Q: An isoleucine on one strand of the target, tail completion protein gp17 from Novosphingobium, lies against both a methionine and a phenylalanine of a 72-residue minibinder. Here are the sequences.

Target: MADDVDLITPAQDALFAALVPLAGAADRPDDLSDILAGLGVYQHLPENTQPPYILIGTIEAEDFASRDEQASTIRAEVITVWRGNRRRELLWMMWQVRRRLNYQPIAADGATFTRPQIEREIASEAIADGVTYTGLSTFTFTAQPA

Starting binder: DVSPPQIALQILKMKAPFVDDPSSFNSAASLFRRYAAQFDDKDSEEYKEAIREFEEIKAAFEEARRRRRRRR

Co-folded model of the target and the binder:
């Protein structure tokens, strides 16, 4: 009997594991080290969470298993939110997300993955408060049971 | 402090141009609805403006999808 394997949860875990070191990143430029103070990396945004943060957003999986081999194409969104005087700090956060994921190995228990590839990046203007900026980074990769 | 519905609106705006991917847009719309439902003072102008802006973005997305289908 063939057992169906959850590939979405391991994909989220792999993205989280790759991004959570940004909360304590030691290799950041000195002039931006304060941006990462208090940075949270989240899979679900807690009530009343304030920027700065990185949120793992929508994860979509499309299966193409046709024999005994299960595989899915994963499209995953990573959202960055920064509150401050300059959009360039948001852009720096988005660059750190890209550095950690684009063509980099990711790992989690229960599945194997190809290296994610960046599909799209969007940086917003400030929201109505004039100081909060958002970014959307979309990655694609393939997942298979381990 | 920044309002969670306003963040959800910004996410929705970033997804709105991609008219061929309505599921991504709809998931952000669901996030907005969740945050709006949790808003404390639904008589406030902040809440009312967020709802108006959400409906405008949704209407614009639906119009853009209709225009895309008419173009060949």
């Amino acid at each position: 009997m063939a057992d169906d394997v959850d590939l979405i949860t391991p994909a989220q875990d792999a993205l989280f594991a790759a991004l959570v070191p940004l909360a304590g990143a030691a290799d950041r430029p000195d002039d931006l080290s304060d941006i990462l103070a208090g940075l949270g990396v989240y899979q679900h945004l807690p009530e009343n969470t304030q920027p700065p943060y990185i949120l793992i957003g929508t994860i979509e999986a499309e299966d193409f298993a046709s024999r005994d081999e299960q595989a899915s194409t994963i499209r995953a969104e990573v959202i960055t939110v920064w509150r401050g005087n300059r959009r360039r700090e948001l852009l720096w956060m988005m660059w750190q997300v890209r550095r950690r994921l684009n063509y980099q190995p990711i790992a989690a228990d229960g599945a194997t993955f190809t290296r994610p590839q960046i599909e799209r990046e969007i940086a917003s203007e400030a929201i109505a408060d004039g100081v909060t900026y958002t970014g959307l980074s979309t990655f694609t990769f393939t997942a298979q049971p381990a | 402090d920044v309002s969670p519905p306003q963040i959800a609106l910004q996410i929705l705006k970033m997804k709105a141009p991609f008219v061929d991917d309505p599921s991504s847009f709809n998931s952000a719309a669901s996030l907005f609805r969740r945050y709006a439902a949790q808003f404390d003072d639904k008589d406030s102008e902040e809440y009312k403006e967020a709802i108006r802006e959400f409906e405008e973005i949704k209407a614009a997305f639906e119009e853009a999808r209709r225009r895309r289908r008419r173009r060949r």

How do they meet?

A: That isoleucine is target I122, touched by binder M14 and F18. The binder's first helix lies across the target's strands, while its N-terminus reaches target Q50. All structures and outcomes here come from computation rather than measurement.

Q: Is binding diminished in the variant with binder edits D1E and R34K?

A: No, it is predicted to be undiminished, and the starting design stays. E1 rests against target Q50 as D1 does. R34, in the second helix, only grazes target H44, and K34 has no lasting contact. Both edits preserve charge.

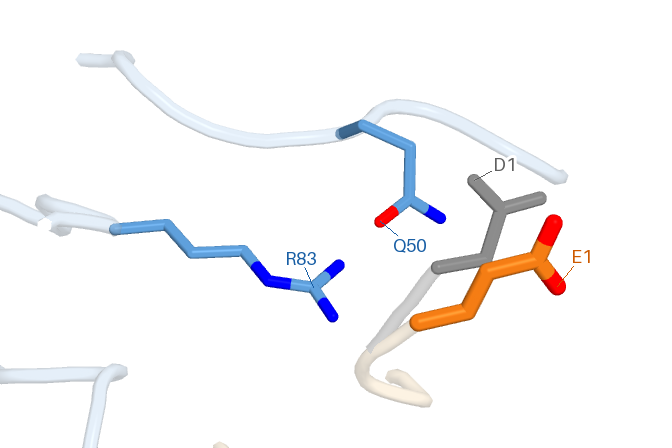
D1E beside target Q50 and R83, with the old side chain gray, the new one orange and target residues blue. Only one of the repeated predictions is pictured each time, with dashes for its possible hydrogen bonds; the text counts only contacts that most of the models share.

Q: True or false: P4H with M14I would cost some binding.

A: False; predicted binding improves, and both edits carry forward. In the first helix, P4 has no stable contact, whereas H4 meets target L45, N48 and T49 and hydrogen-bonds to the T49 backbone. I14 keeps methionine's contacts with target I122, S124, T134 and L136, losing G135. The added loop contacts may help, though neither edit is tested alone.

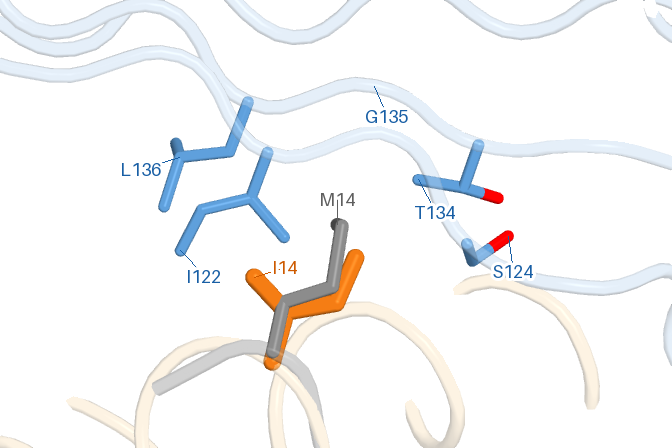
M14I among target I122, S124, T134, G135 and L136.

Q: Give me a call on D1Q with K15A: keep, cut, or indifferent?

A: Indifferent; predicted binding is flat, so neither is kept. Q1 adds a hydrogen bond to target Q50. A15 gives up lysine's salt bridge to target E77, while binder D21 gains one to target R120. The E77 bridge seems dispensable, or its loss is offset.

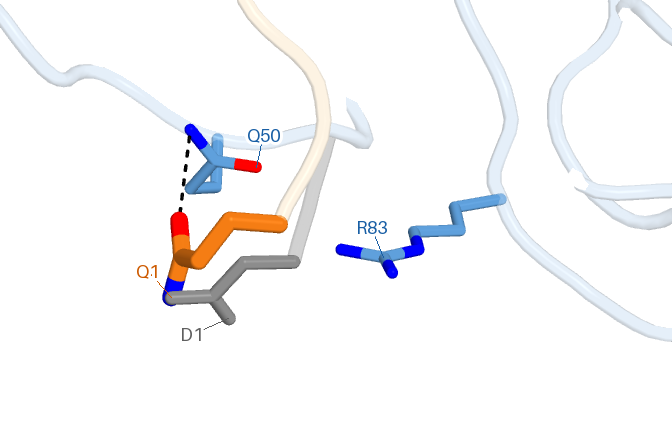
D1Q near target Q50 and R83.

Q: Could D1H with Q10S weaken the interaction?

A: Unlikely; it should stay similar, leaving the best design so far unchanged. H1 hydrogen-bonds to target Q50. Q10 reaches from the first helix to bond with target S124 and the E125 backbone; the shorter serine bonds with target T134 instead, perhaps compensating.

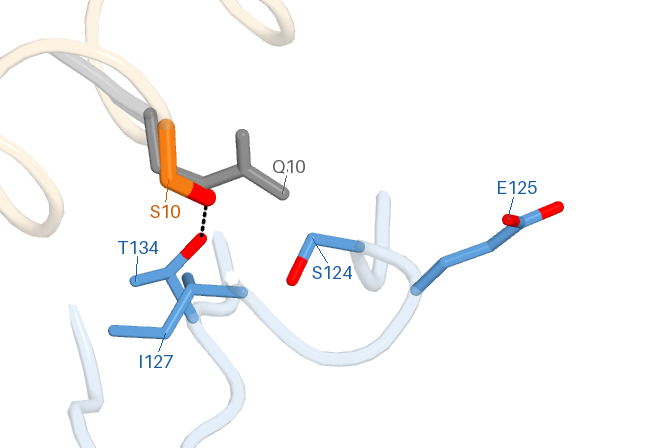
Q10S with target S124, E125, I127 and T134.

Q: True or false: the V2I, I7R variant binds less tightly than the best design so far.

A: True, far less tightly by prediction, with no reliable placement on the target. Before the edits, V2 touches target P51, R83 and T132, and I7 sits on target P51 and V81. Arginine plausibly brings too much length and charge to that nonpolar patch.

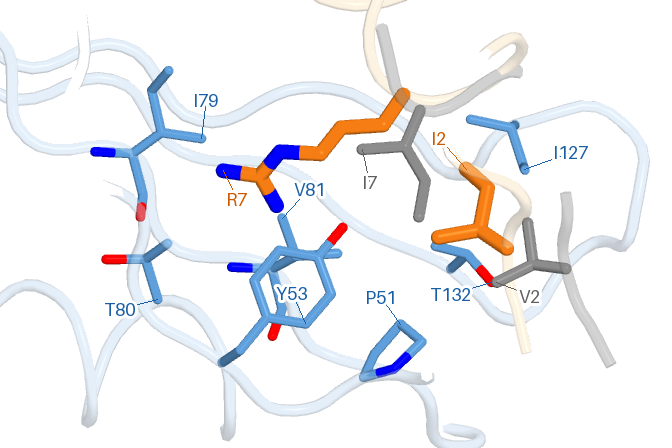
I7R and V2I, overlaid on the earlier design's pose, with target P51, Y53, I79, V81, I127 and T132.

Q: Is binding diminished with V2S and F18E?

A: Yes, sharply in the prediction, and the binding position becomes uncertain. Serine removes valine's nonpolar bulk. Glutamate replaces the ring that lies on target R120 and I122, just beyond the first helix. Either loss could be responsible.

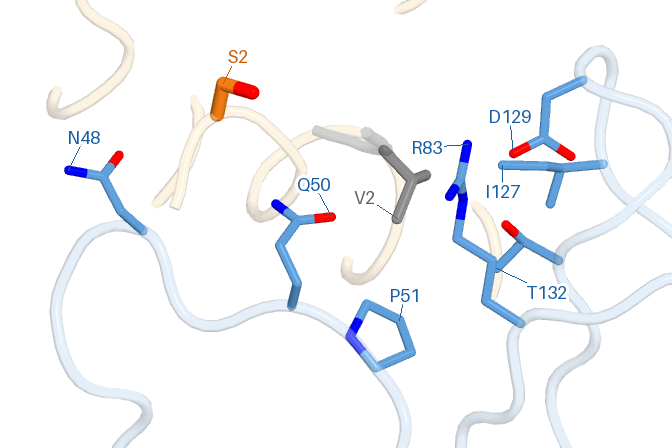
V2S, overlaid on the earlier design's pose, near target Q50, P51, R83 and T132.

Q: True or false: I7L with F18R would cost binding.

A: True; much of the predicted binding is lost, and no dependable pose emerges. Leucine changes the branching at target P51 and V81, while arginine trades the ring for a positive charge that target R120 might repel.

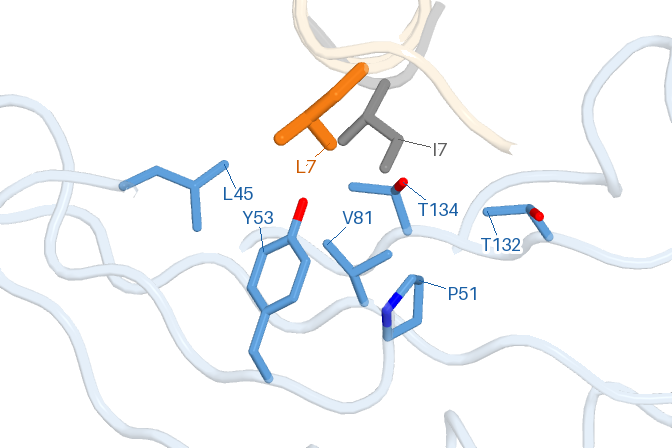
I7L near target L45, P51, Y53 and V81.

Q: Keep, cut, or indifferent on I7L with K15Y?

A: Cut; modelled binding worsens greatly, and the pose is unresolved. Tyrosine removes the bridge to target E77, but so does the tolerated alanine. That points toward the ring's bulk or leucine's shape at position 7.

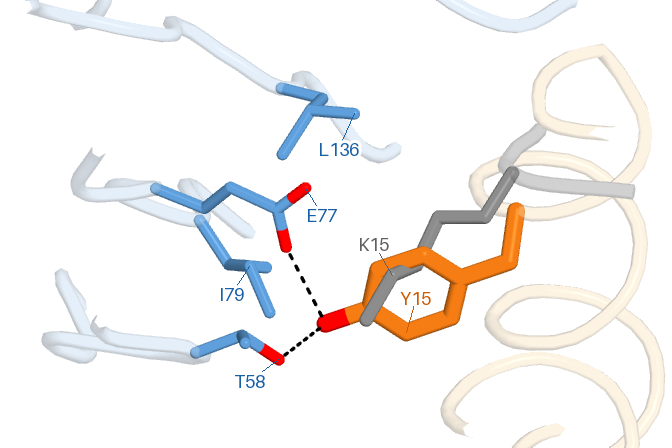
K15Y beside target T58, E77, I79 and L136.

Q: Could I7F with I14H weaken the interaction?

A: Yes, it likely weakens it severely, leaving no trustworthy pose. Phenylalanine may crowd target P51 and V81, and histidine puts a polar ring where isoleucine meets target I122 and L136.

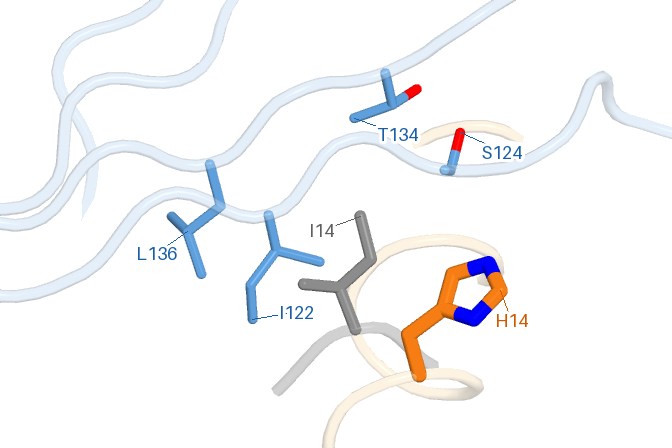
I14H, overlaid on the earlier design's pose, with target I122, S124, T134 and L136.

Q: True or false: the D1W, Y35F variant binds less tightly than the best design so far.

A: True, predicted binding is weaker and the placement doubtful. Tryptophan is bulkier than the residues tolerated beside target Q50. Y35, in the second helix, touches target L45, and phenylalanine removes its hydroxyl. The contacts don't reveal which matters.

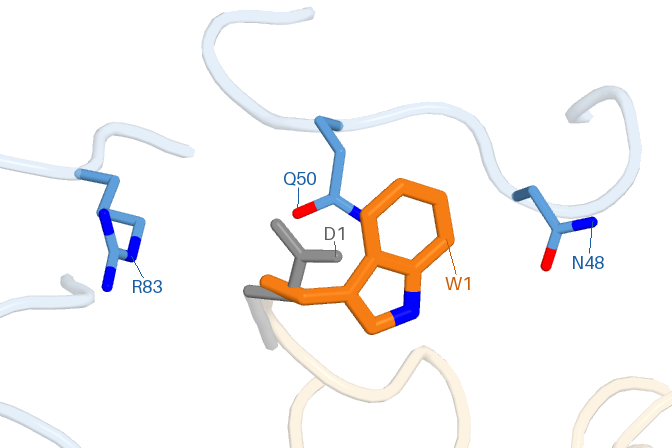
D1W near target N48, Q50 and R83.

Q: Is binding diminished with I14V and Y35L?

A: Yes, it is predicted to fall, again without a settled pose. Both side chains shrink, so valine may cover target I122 and its neighbours less fully, and leucine may miss target L45.

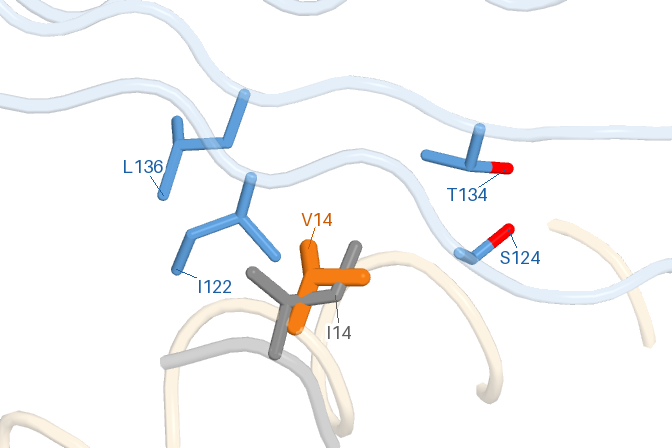
I14V facing target I122, S124, T134 and L136.

Q: True or false: K15T with S23R would cost binding.

A: False; the predicted gain is large, and both edits carry forward. T15 drops the bridge to target E77 and only brushes target I122 and L136. In the second helix, S23 has no lasting contact, but R23 forms a salt bridge with target E119 and lies against target R75 despite their like charges. Binder D21 also pairs with target R120. This charge network may explain the gain, though threonine could contribute.

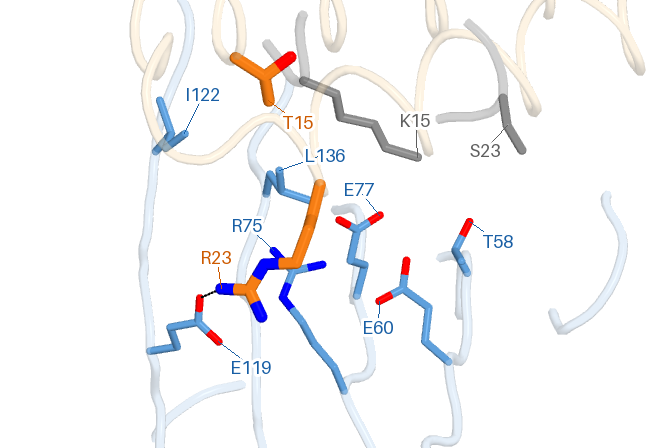
K15T and S23R with target R75, E77, E119, I122 and L136.

Q: Your call on F18E with S27Q?

A: Cut; predicted binding drops steeply, with no credible pose. The ring on target R120 and I122 disappears again, and glutamine may be too long where S27, in the second helix, meets target T58.

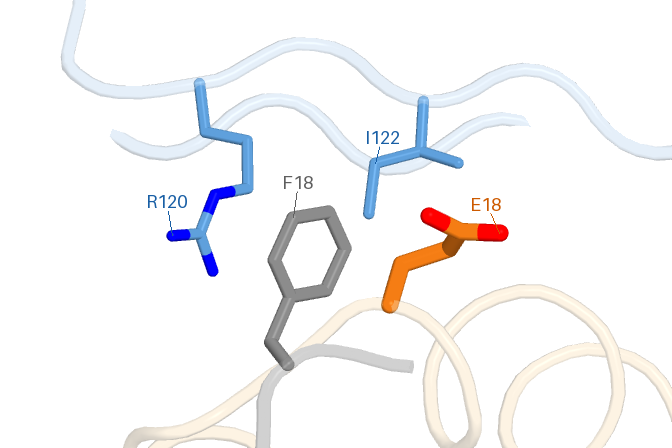
F18E, overlaid on the earlier design's pose, beside target R120 and I122.

Q: Could D21Y with R23W weaken the interaction?

A: Yes, it likely weakens it greatly. Loop residue Y21 hydrogen-bonds to target R75 and E119, and W23 spreads over target T58, E60, R75 and E77. Yet the salt bridges to target R120 and E119 vanish, as does binder S24's hydrogen bond to target R75. Broader contact apparently cannot replace those polar pairings.

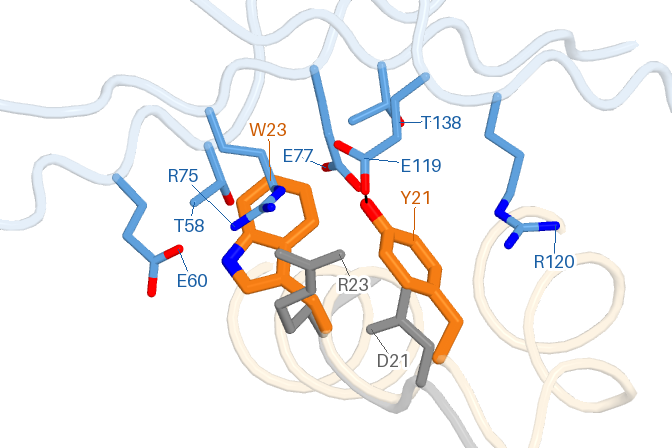
R23W and D21Y among target T58, E60, R75, E77, E119 and R120.

Q: True or false: the Q10F, Y35N variant binds less tightly than the best design so far.

A: True, by a wide predicted margin, and its placement is unclear. Unlike glutamine or serine, phenylalanine offers no side-chain hydrogen bond to target S124 or T134. Asparagine replaces a tyrosine that now only skims target L45 and L55, so an effect on the binder's own fold is also possible.

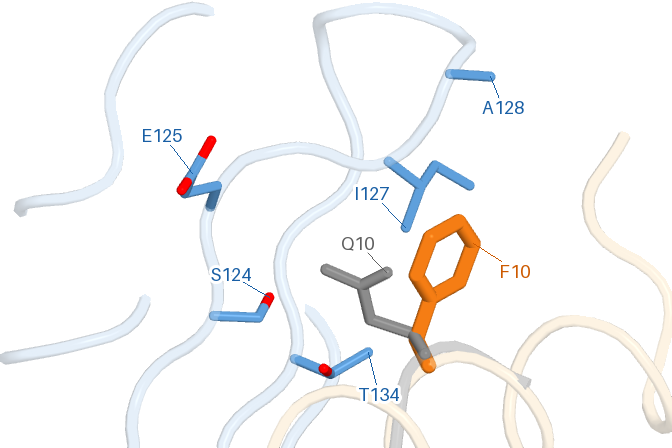
Q10F near target S124, E125, I127 and T134.

Q: Is binding diminished with I11Y and F18D?

A: Yes, heavily in the prediction, and no convincing pose remains. Tyrosine may be too large where I11 meets target T134 and L136, while aspartate removes the ring covering target I122.

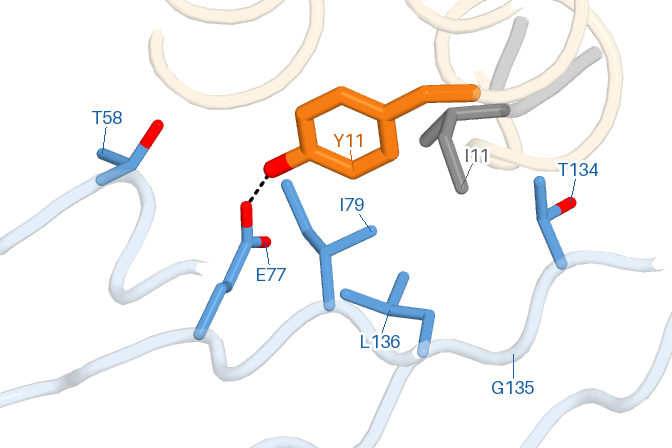
I11Y with target T58, E77, I79, T134 and L136.

Q: True or false: I11L with F18Y would cost binding.

A: False; predicted binding increases, and both edits are kept. L11 retains target T134 and exchanges target L136 for I79. Y18 preserves the ring contacts with target R120 and I122. Elsewhere, binder S27 gains a hydrogen bond to target T58, while D21 loses its bridge to target R120. Preserving nonpolar shape probably helps, but the credit cannot be divided.

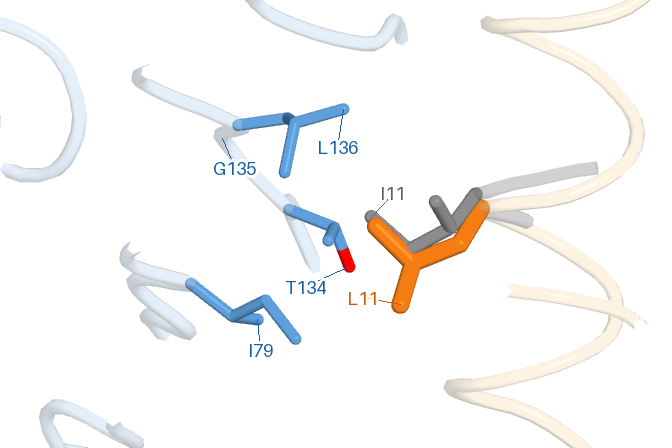
I11L beside target I79, T134, G135 and L136.

Q: Which design is best overall?

A: The one combining P4H, I11L, M14I, K15T, F18Y and S23R. It has a confidently modelled interface and is predicted to bind far better than the start.

Final binder: DVSHPQIALQLLKITAPYVDDPRSFNSAASLFRRYAAQFDDKDSEEYKEAIREFEEIKAAFEEARRRRRRRR

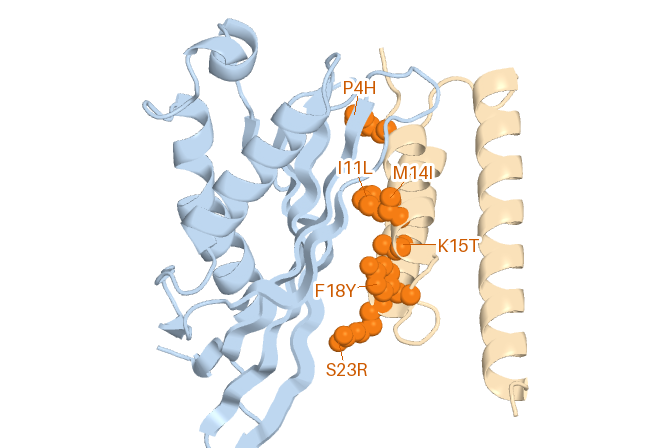
The final complex, with the target pale blue, the binder pale orange and side chains that differ from the start as orange spheres.

Q: What does this target want from a binder?

A: The predictions favor medium-sized aliphatic side chains along the first helix: I7 on target V81, L11 on target I79 and I14 on target I122, followed by an aromatic ring at 18 against target R120 and I122. They also favor V2 and H4 at the target loop around Q50, a hydrogen-bonding residue at 10, a small one at 15, and R23 paired with target E119. Binder S24 and S27 add hydrogen bonds, and position 1 accepts several polar residues.

They disfavor charge at 18, bulky rings at 1, 10, 11, 15, 21 or 23, and replacing I7 or Y35. Because the edits come in pairs, each of these preferences remains an inference.